Substitutions in a minibinder directed at a Hymenobacter anti-anti-sigma regulatory factor

The target is the anti-anti-sigma regulatory factor (antagonist of anti-sigma factor) from Hymenobacter.

Target sequence: MRKLAIYVSGKQDCAGVSLRGGCADSAEAVYLQQALEQIIQQFRQRDLPCLWLDCRHLETLSWQGQRALLHVDNLARTAGICLFWCGLNALVGEQLRTSGLYSLLYVRTAKEYAGPLLLLEENLPATVQLVRRGENR

Starting binder sequence: HKKEYDIYAEIFTNSLGNPVVLVIGYPKDGSPDNIWLIHILPADTPDEEVREAKEIMIEILARQ

Co-folded model of the target and the binder:
């Protein structure tokens, strides 16, 4: 099982988000929306004009997840923050085209990502929690 | 040649009352030129998973 993992990184005037794993059901869509809303509210305080989203490892996006992205994008625009959705895979890209959302978002290639390079590391883990927990009790 | 980081977690509630857990790696020197990292977790994440997320954060930032 692959849970959606969300990482945020930045420094003085550069910030980004990496989305990794699947957004397959409504619980994950709520989590995604709430997490991105929190990020946007914190960066409103920093007066950042844009936020770079690394989507290269976003595997799937349910219709609930797509609605969450639209909501978050609208919230960011209201806060004066432009979201750049970089490196969507072919599956997620087609899902967004089919729903009509692709043209409403600032979609970019993976090469156009201008956020923190730490988020591009392939060793940044996707969350896997299937085998843990008896040992730490 | 490693940069030193504070690794900690806190519960953050937005203005709408929706909490999340933030696992934060922040440079000890506070320099705005040094990269920071936040792993966002659901508010109901068990303490054991938060502790694991801190350990993962340490590993990630050790490569900086």
């Amino acid at each position: 099982m692959r849970k959606l993992a969300i990482y945020v990184s930045g420094k003085q005037d550069c910030a980004g988000v990496s989305l990794r794993g699947g957004c397959a059901d409504s619980a994950e869509a709520v989590y995604l929306q709430q997490a991105l809303e929190q990020i946007i509210q914190q960066f409103r305080q920093r007066d950042l004009p844009c936020l770079w989203l690394d989507c290269r490892h976003l595997e799937t996006l349910s219709w609930q997840g797509q609605r969450a992205l639209l909501h978050v994008d609208n919230l960011a625009r209201t806060a004066g923050i432009c979201l750049f959705w970089c490196g969507l895979n072919a599956l997620v890209g087609e899902q967004l085209r089919t729903s009509g959302l692709y043209s409403l978002l600032y979609v970019r290639t993976a090469k156009e990502y201008a956020g923190p390079l730490l988020l591009l590391e392939e060793n940044l883990p996707a969350t896997v929690q299937l085998v843990r927990r008896g040992e730490n009790r | 040649h490693k940069k030193e980081y504070d690794i900690y977690a806190e519960i953050f509630t937005n203005s709408l009352g929706n909490p999340v857990v933030l696992v934060i790696g922040y440079p000890k020197d506070g320099s705005p030129d040094n990269i920071w990292l936040i792993h966002i977790l659901p508010a109901d994440t068990p303490d054991e998973e938060v502790r694991e997320a801190k350990e993962i954060m340490i590993e990630i930032l050790a490569r900086q």

All structures are computed, and all effects on binding are estimates from those models, untested by experiment.

1. For Phe12→Gln, the prediction is that binding deteriorates. In the starting design, binder Phe12 lies on the first strand and rests against Gln38 of a target helix. The mutant cannot be placed reliably on the target, possibly because glutamine lacks the ring's broad nonpolar face. The starting design remains the incumbent, the best so far.

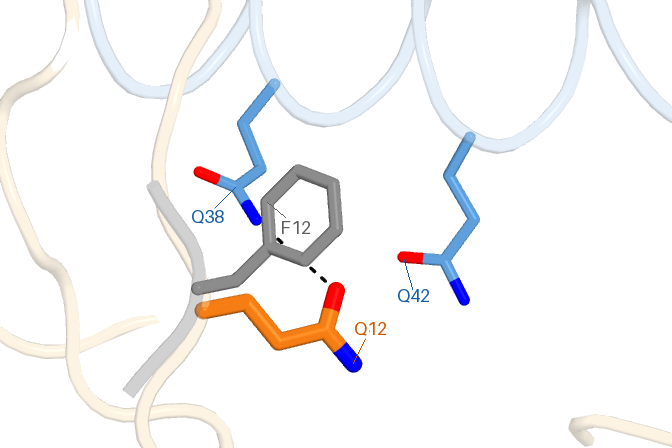
Phe12→Gln near target Gln38 and Gln42, with the old side chain gray, the new one orange and target residues blue. Throughout, dashed lines are the polar contacts of just the one model drawn; the description keeps to bonds found in a majority of the models.

2. With Trp36→Met/Ile38→Thr/Ile60→Ala introduced, predicted affinity falls. On the binder's third strand, Trp36 covers target Val8, Ser9, Gly10 and Phe43, while residue 38 pairs with Val8 through the backbone. Ile60, on the binder helix, meets target Leu124. All three side chains shrink, which may remove too much nonpolar surface at once. No dependable complex emerges, and the incumbent stays.

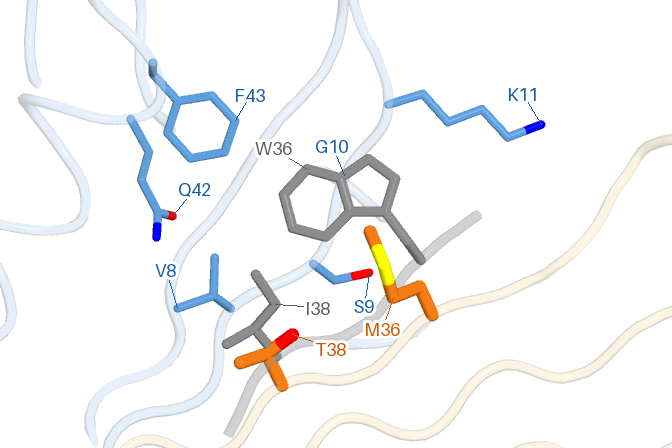
Trp36→Met and Ile38→Thr with target Val8, Ser9, Gly10 and Phe43.

3. The Asn18→His mutant is predicted to bind about as well as the incumbent. On the second strand, histidine keeps asparagine's contact with target Gln34 and also reaches Tyr31. The binder shifts, gaining contacts through Leu16, Leu37 and Ile38 but losing those of Phe12 and Pro32. These changes appear to cancel, and Asn18 is retained.

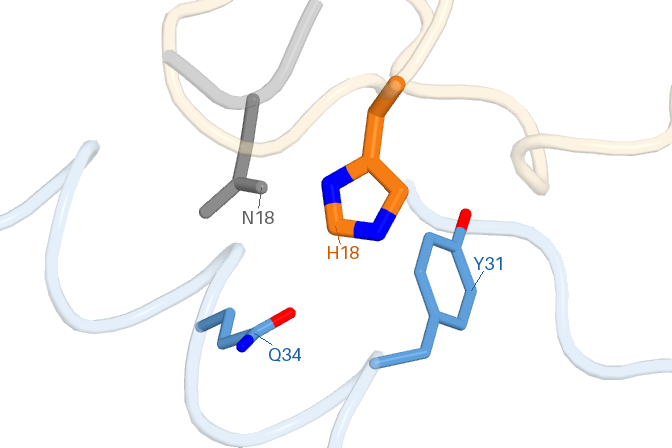
Asn18→His beside target Tyr31 and Gln34, with the old binder superposed on the new pose.

4. Introducing Asn14→Asp/Ser15→Pro/His39→Gly is expected to lower binding. In the incumbent, Asn14 on the first strand contacts target Gln38, loop residue Ser15 grazes target Gln41, and His39 on the third strand lies against target Tyr7. The mutant adds a charge, constrains the loop and deletes a ring. Its placement is uncertain, no single substitution can be blamed, and it is set aside.

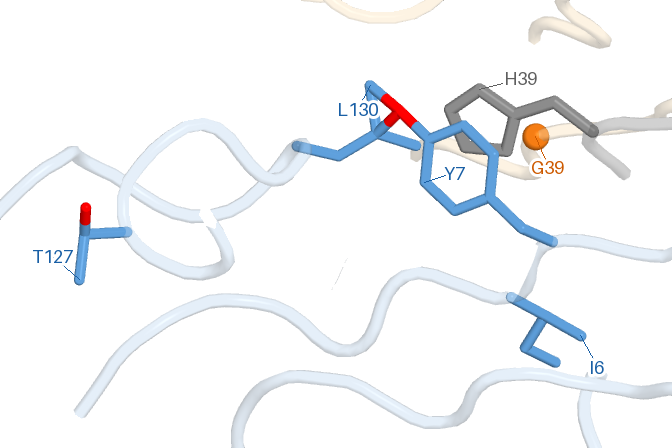
His39→Gly with target Ile6, Tyr7, Thr127 and Leu130.

5. As a result of Leu41→Gln, much predicted affinity is lost. Leu41, on the third strand, only brushes target Tyr31, so its direct contact hardly explains why the mutant finds no reliable binding position. This end of the strand may need nonpolar bulk to hold its shape. The incumbent is unchanged.

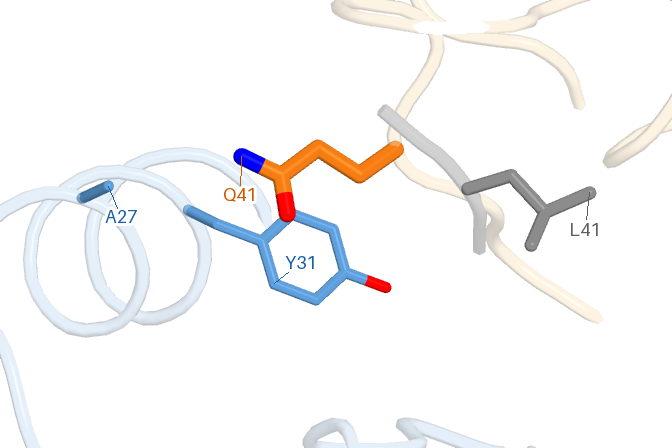
Leu41→Gln near target Ala27 and Tyr31, with the mutant superposed on the earlier pose.

6. For Leu41→Phe, modeled binding improves. The ring's contact with target Tyr31 is as marginal as leucine's, and the differences lie elsewhere. Binder Leu16 now meets target Gln34 and Gln38, and Ile60 reaches target Asn123, while Phe12 and Pro32 lose their contacts. A larger hydrophobic residue may seat the binder better indirectly. This mutant becomes the incumbent.

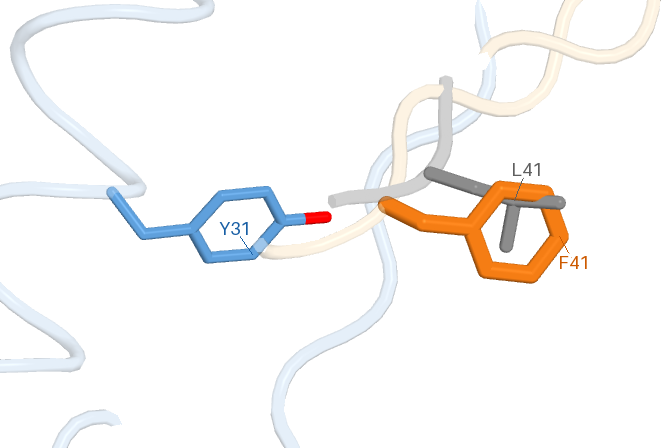
Leu41→Phe beside target Tyr31.

7. With Asn14→Asp/Ile40→Arg/Glu49→Met introduced, computed affinity falls sharply. The incumbent's Ile40 bonds through its backbone to target Ile6 and Tyr31, and its side chain nestles against Ala35 and Ile39. Asn14 hydrogen-bonds to target Gln38, and helix residue Glu49 skims target Lys3. The mutant yields no credible complex and is dropped. Arginine's charge in a nonpolar site is the likeliest cause, although it is not tested alone.

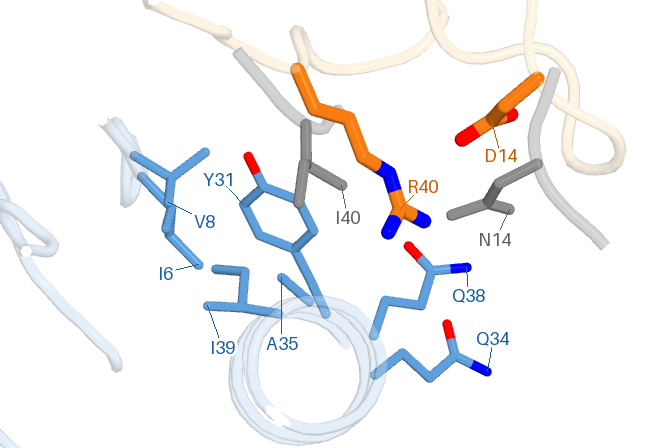
Ile40→Arg and Asn14→Asp with target Ile6, Tyr31, Ala35, Gln38 and Ile39.

8. The Leu16→Asn mutant is predicted to bind the target better. In this binder loop, leucine touches target Gln34 and Gln38, whereas asparagine keeps only Gln34, so added contact does not explain the gain. A small amide may suit the polar surroundings, or the turn itself, better than leucine does. Asn16 is carried forward.

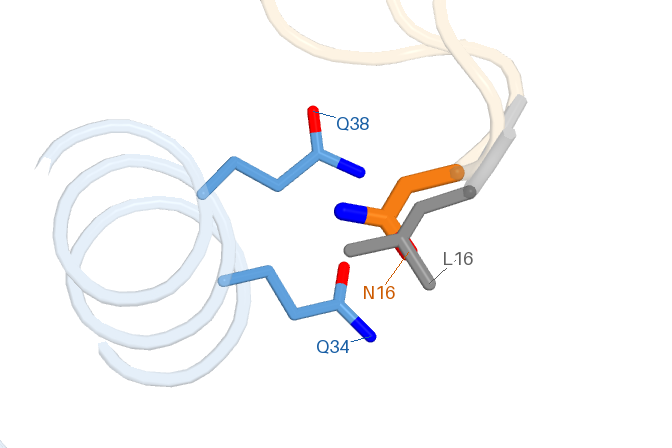
Leu16→Asn with target Gln34 and Gln38.

9. Introducing Asn16→Leu/Leu22→Asp is expected to weaken binding. The restored leucine regains target Gln38, while position 22, on the second strand, has no stable target contact as either residue. The result agrees with a preference for Asn16, although a charge within the binder's sheet could also contribute. Neither substitution is kept.

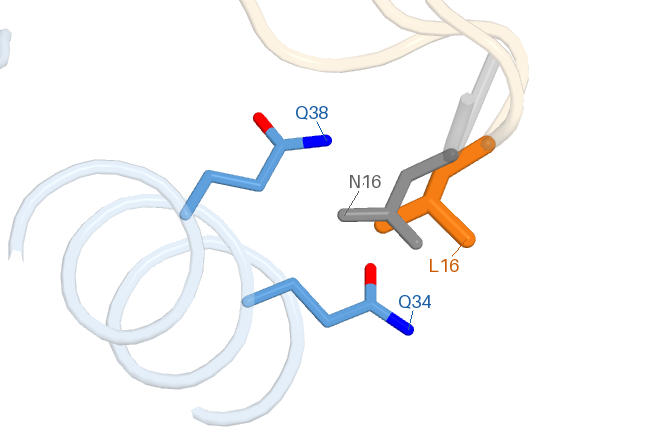
Asn16→Leu with target Gln34 and Gln38.

10. As a result of Asn18→His/Trp36→Ile, predicted affinity is essentially unchanged. Where Asn18 only grazes target Tyr31, histidine contacts it fully and hydrogen-bonds to Gln34. Ile36 preserves the backbone bonds to target Ser9 and Gly10 but gives up tryptophan's packing, including that against Val8 and Phe43. Binder Met57 also gains target Pro125. The effects may offset each other, or each may be small; the incumbent stands.

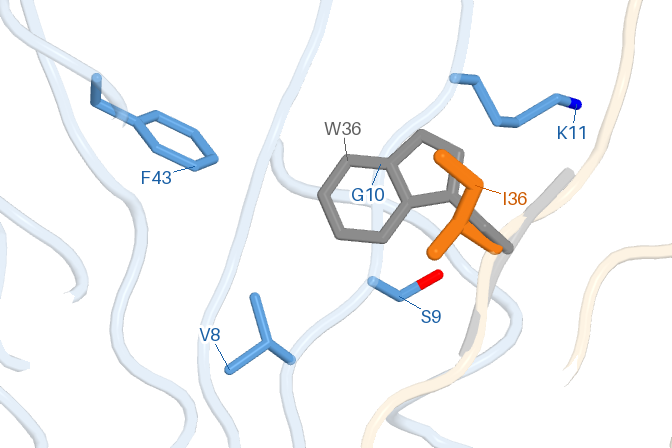
Trp36→Ile with target Val8, Ser9, Gly10 and Phe43.

11. For Trp36→Met/Arg63→Lys, predicted binding improves. Methionine keeps the backbone bonds and lies along target Ser9 and Gly10, without reaching Val8 or Phe43. Near the end of the binder helix, Lys63 loses arginine's faint contact with target Asn123, while binder Ile35 gains target Leu118. The indole thus appears dispensable, and its replacement alone is unlikely to explain the loss in mutant 2. Both substitutions enter the incumbent, with the credit unassigned.

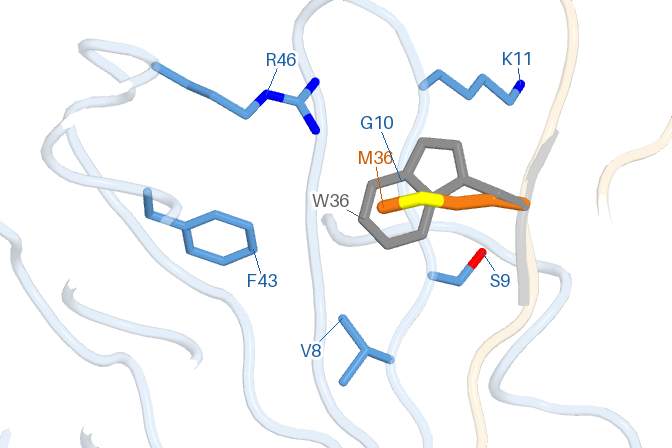
Trp36→Met with target Val8, Ser9, Gly10, Phe43 and Arg46.

12. With Leu22→Asp introduced, modeled affinity holds steady. Neither side chain engages the target persistently, and the only loss is the packing of binder Ile38 against target Val8. This tolerance suggests that Leu16 was the main liability in mutant 9. The incumbent keeps Leu22.

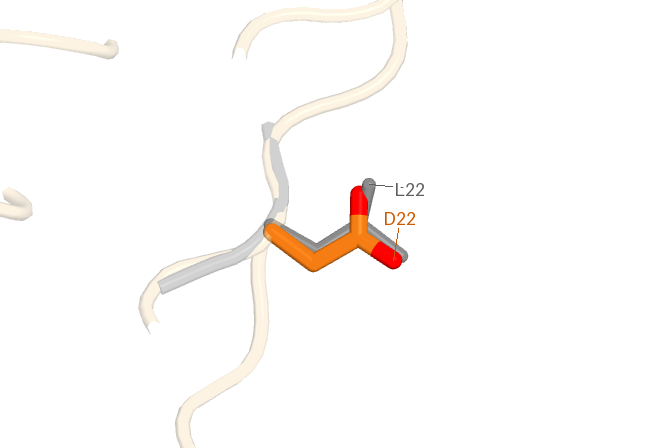
Leu22→Asp, with no target residue near enough to be drawn.

13. The Asn34→Glu/Ile38→Thr/His39→Gly mutant is predicted to bind better. Loop position 34 stays peripheral, near target Lys11. Threonine, β-branched like isoleucine, maintains backbone pairing with target Val8 despite losing the side-chain contact. Gly39 gives up histidine's packing against target Tyr7 and its hydrogen bond to Thr127. Binder Phe41 now reaches target Ala5 and Tyr7, and Pro42 meets Leu4, while Asn14, Ile35 and Met36 lose some contact. Removing histidine plausibly makes room for the phenyl ring, although glycine brought no overall benefit in mutant 4, which had Leu41 and other changes. All three substitutions are adopted.

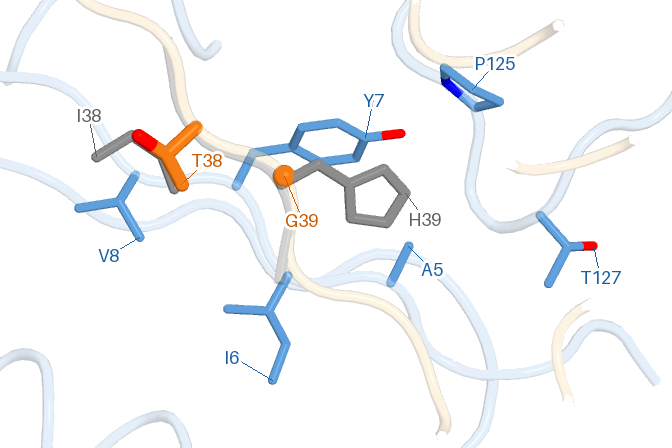
His39→Gly and Ile38→Thr with target Ala5, Ile6, Tyr7, Val8 and Thr127.

14. Introducing Thr13→Ile/Pro46→Thr/Ile60→Val is expected to raise binding. Positions 13, on the first strand, and 46, in a loop, have no lasting target contact before or after. Val60 retains target Glu121 and Leu124 but loses Asn123. These contacts do not explain the gain, which may arise within the binder, for example from isoleucine's fit in a strand. This mutant becomes the incumbent.

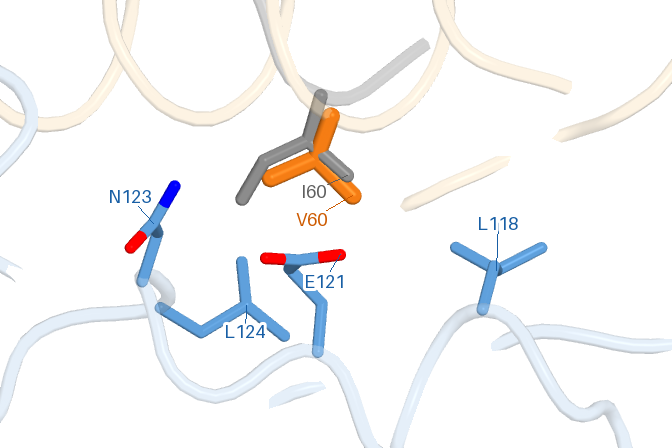
Ile60→Val with target Leu118, Glu121, Asn123 and Leu124.

15. As a result of Asp6→Glu/Met36→Leu/Val60→Glu, a large amount of predicted affinity is lost. Position 6, on the first strand, stays clear of the target, and Leu36 keeps the backbone bond to target Ser9. Glu60 still touches target Leu124 and gains a hydrogen bond to Asn123, but it brings a negative charge close to Glu121, which valine simply rested against. Repulsion is the most plausible cause, though the substitution is not isolated. The incumbent is retained.

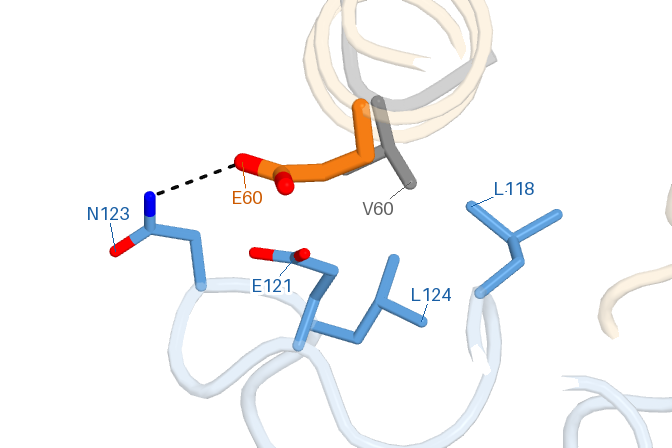
Val60→Glu with target Leu118, Glu121, Asn123 and Leu124.

16. For Asn16→Leu/Gly39→Arg/Phe41→Leu, modeled binding deteriorates greatly. Leu16 again touches target Gln38, and Arg39 lies against and hydrogen-bonds to target Tyr7. Leu41, however, loses the ring's contacts with Ala5 and Tyr7 and only skims Tyr31 and Val128. The binder shifts: Leu37 gains target Tyr7, but Asn18 leaves Tyr31, Pro42 leaves Leu4, and the salt bridge from Asp44 to target Lys3 breaks. Filling position 39 while shrinking position 41 probably disrupts the fit, and Leu16 may add to the cost. The incumbent stays.

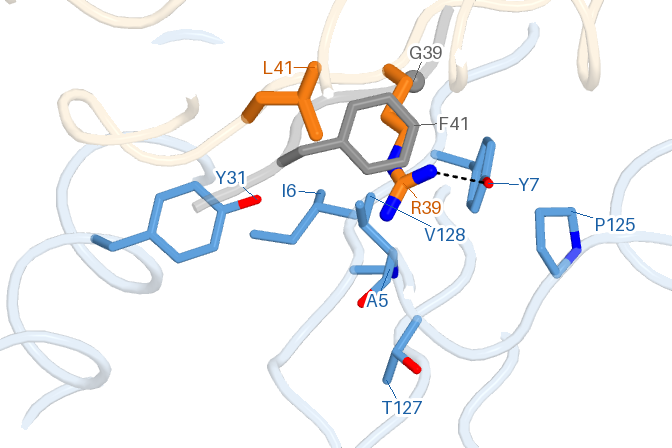
Gly39→Arg and Phe41→Leu with target Ala5, Tyr7, Tyr31 and Val128.

The best design overall is mutant 14, which has a confidently modeled interface and is predicted to bind far better than the start. It carries Thr13→Ile/Leu16→Asn/Asn34→Glu/Trp36→Met/Ile38→Thr/His39→Gly/Leu41→Phe/Pro46→Thr/Ile60→Val/Arg63→Lys.

Final binder sequence: HKKEYDIYAEIFINSNGNPVVLVIGYPKDGSPDEIMLTGIFPADTTDEEVREAKEIMIEVLAKQ

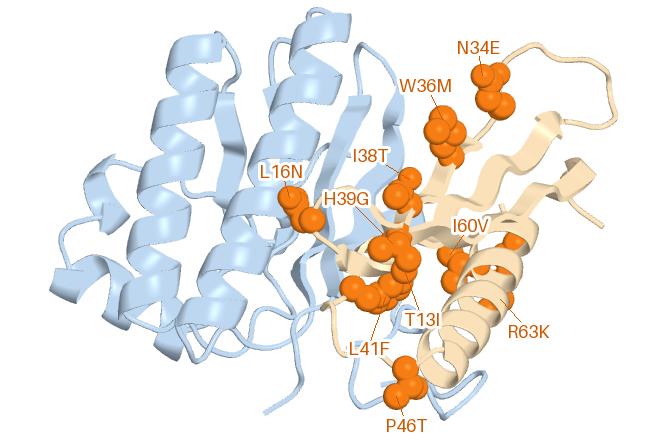
The final complex, with the target pale blue, the binder pale orange and side chains that differ from the start as orange spheres.

The predictions favor a binder that extends the target's sheet, with backbone bonds from binder positions 36, 38 and 40 to target Ser9, Val8 and Ile6. Side chains at 36 and 38 can vary, and methionine and threonine suffice. Position 40 appears to need a nonpolar residue against target Ala35 and Ile39. An aromatic ring is favored at 41, where it reaches target Ala5 and Tyr7 when glycine occupies 39. Beyond it, binder Pro42 contacts target Leu4 and Tyr31, and Asp44 pairs with Lys3.

On one flank, the polar binder residues Ser15, Asn16 and Asn18 meet target Gln38, Gln34 and Tyr31, respectively. On the other, nonpolar Leu37, Ile56 and Val60 cover target Leu118, Pro125 and Leu124, while Met57 meets Tyr7. The models disfavor glutamine at binder positions 12 and 41 and leucine at 16. On the less direct evidence of combined substitutions, they also disfavor arginine at 39 or 40, and alanine or an acidic residue at 60, beside target Glu121.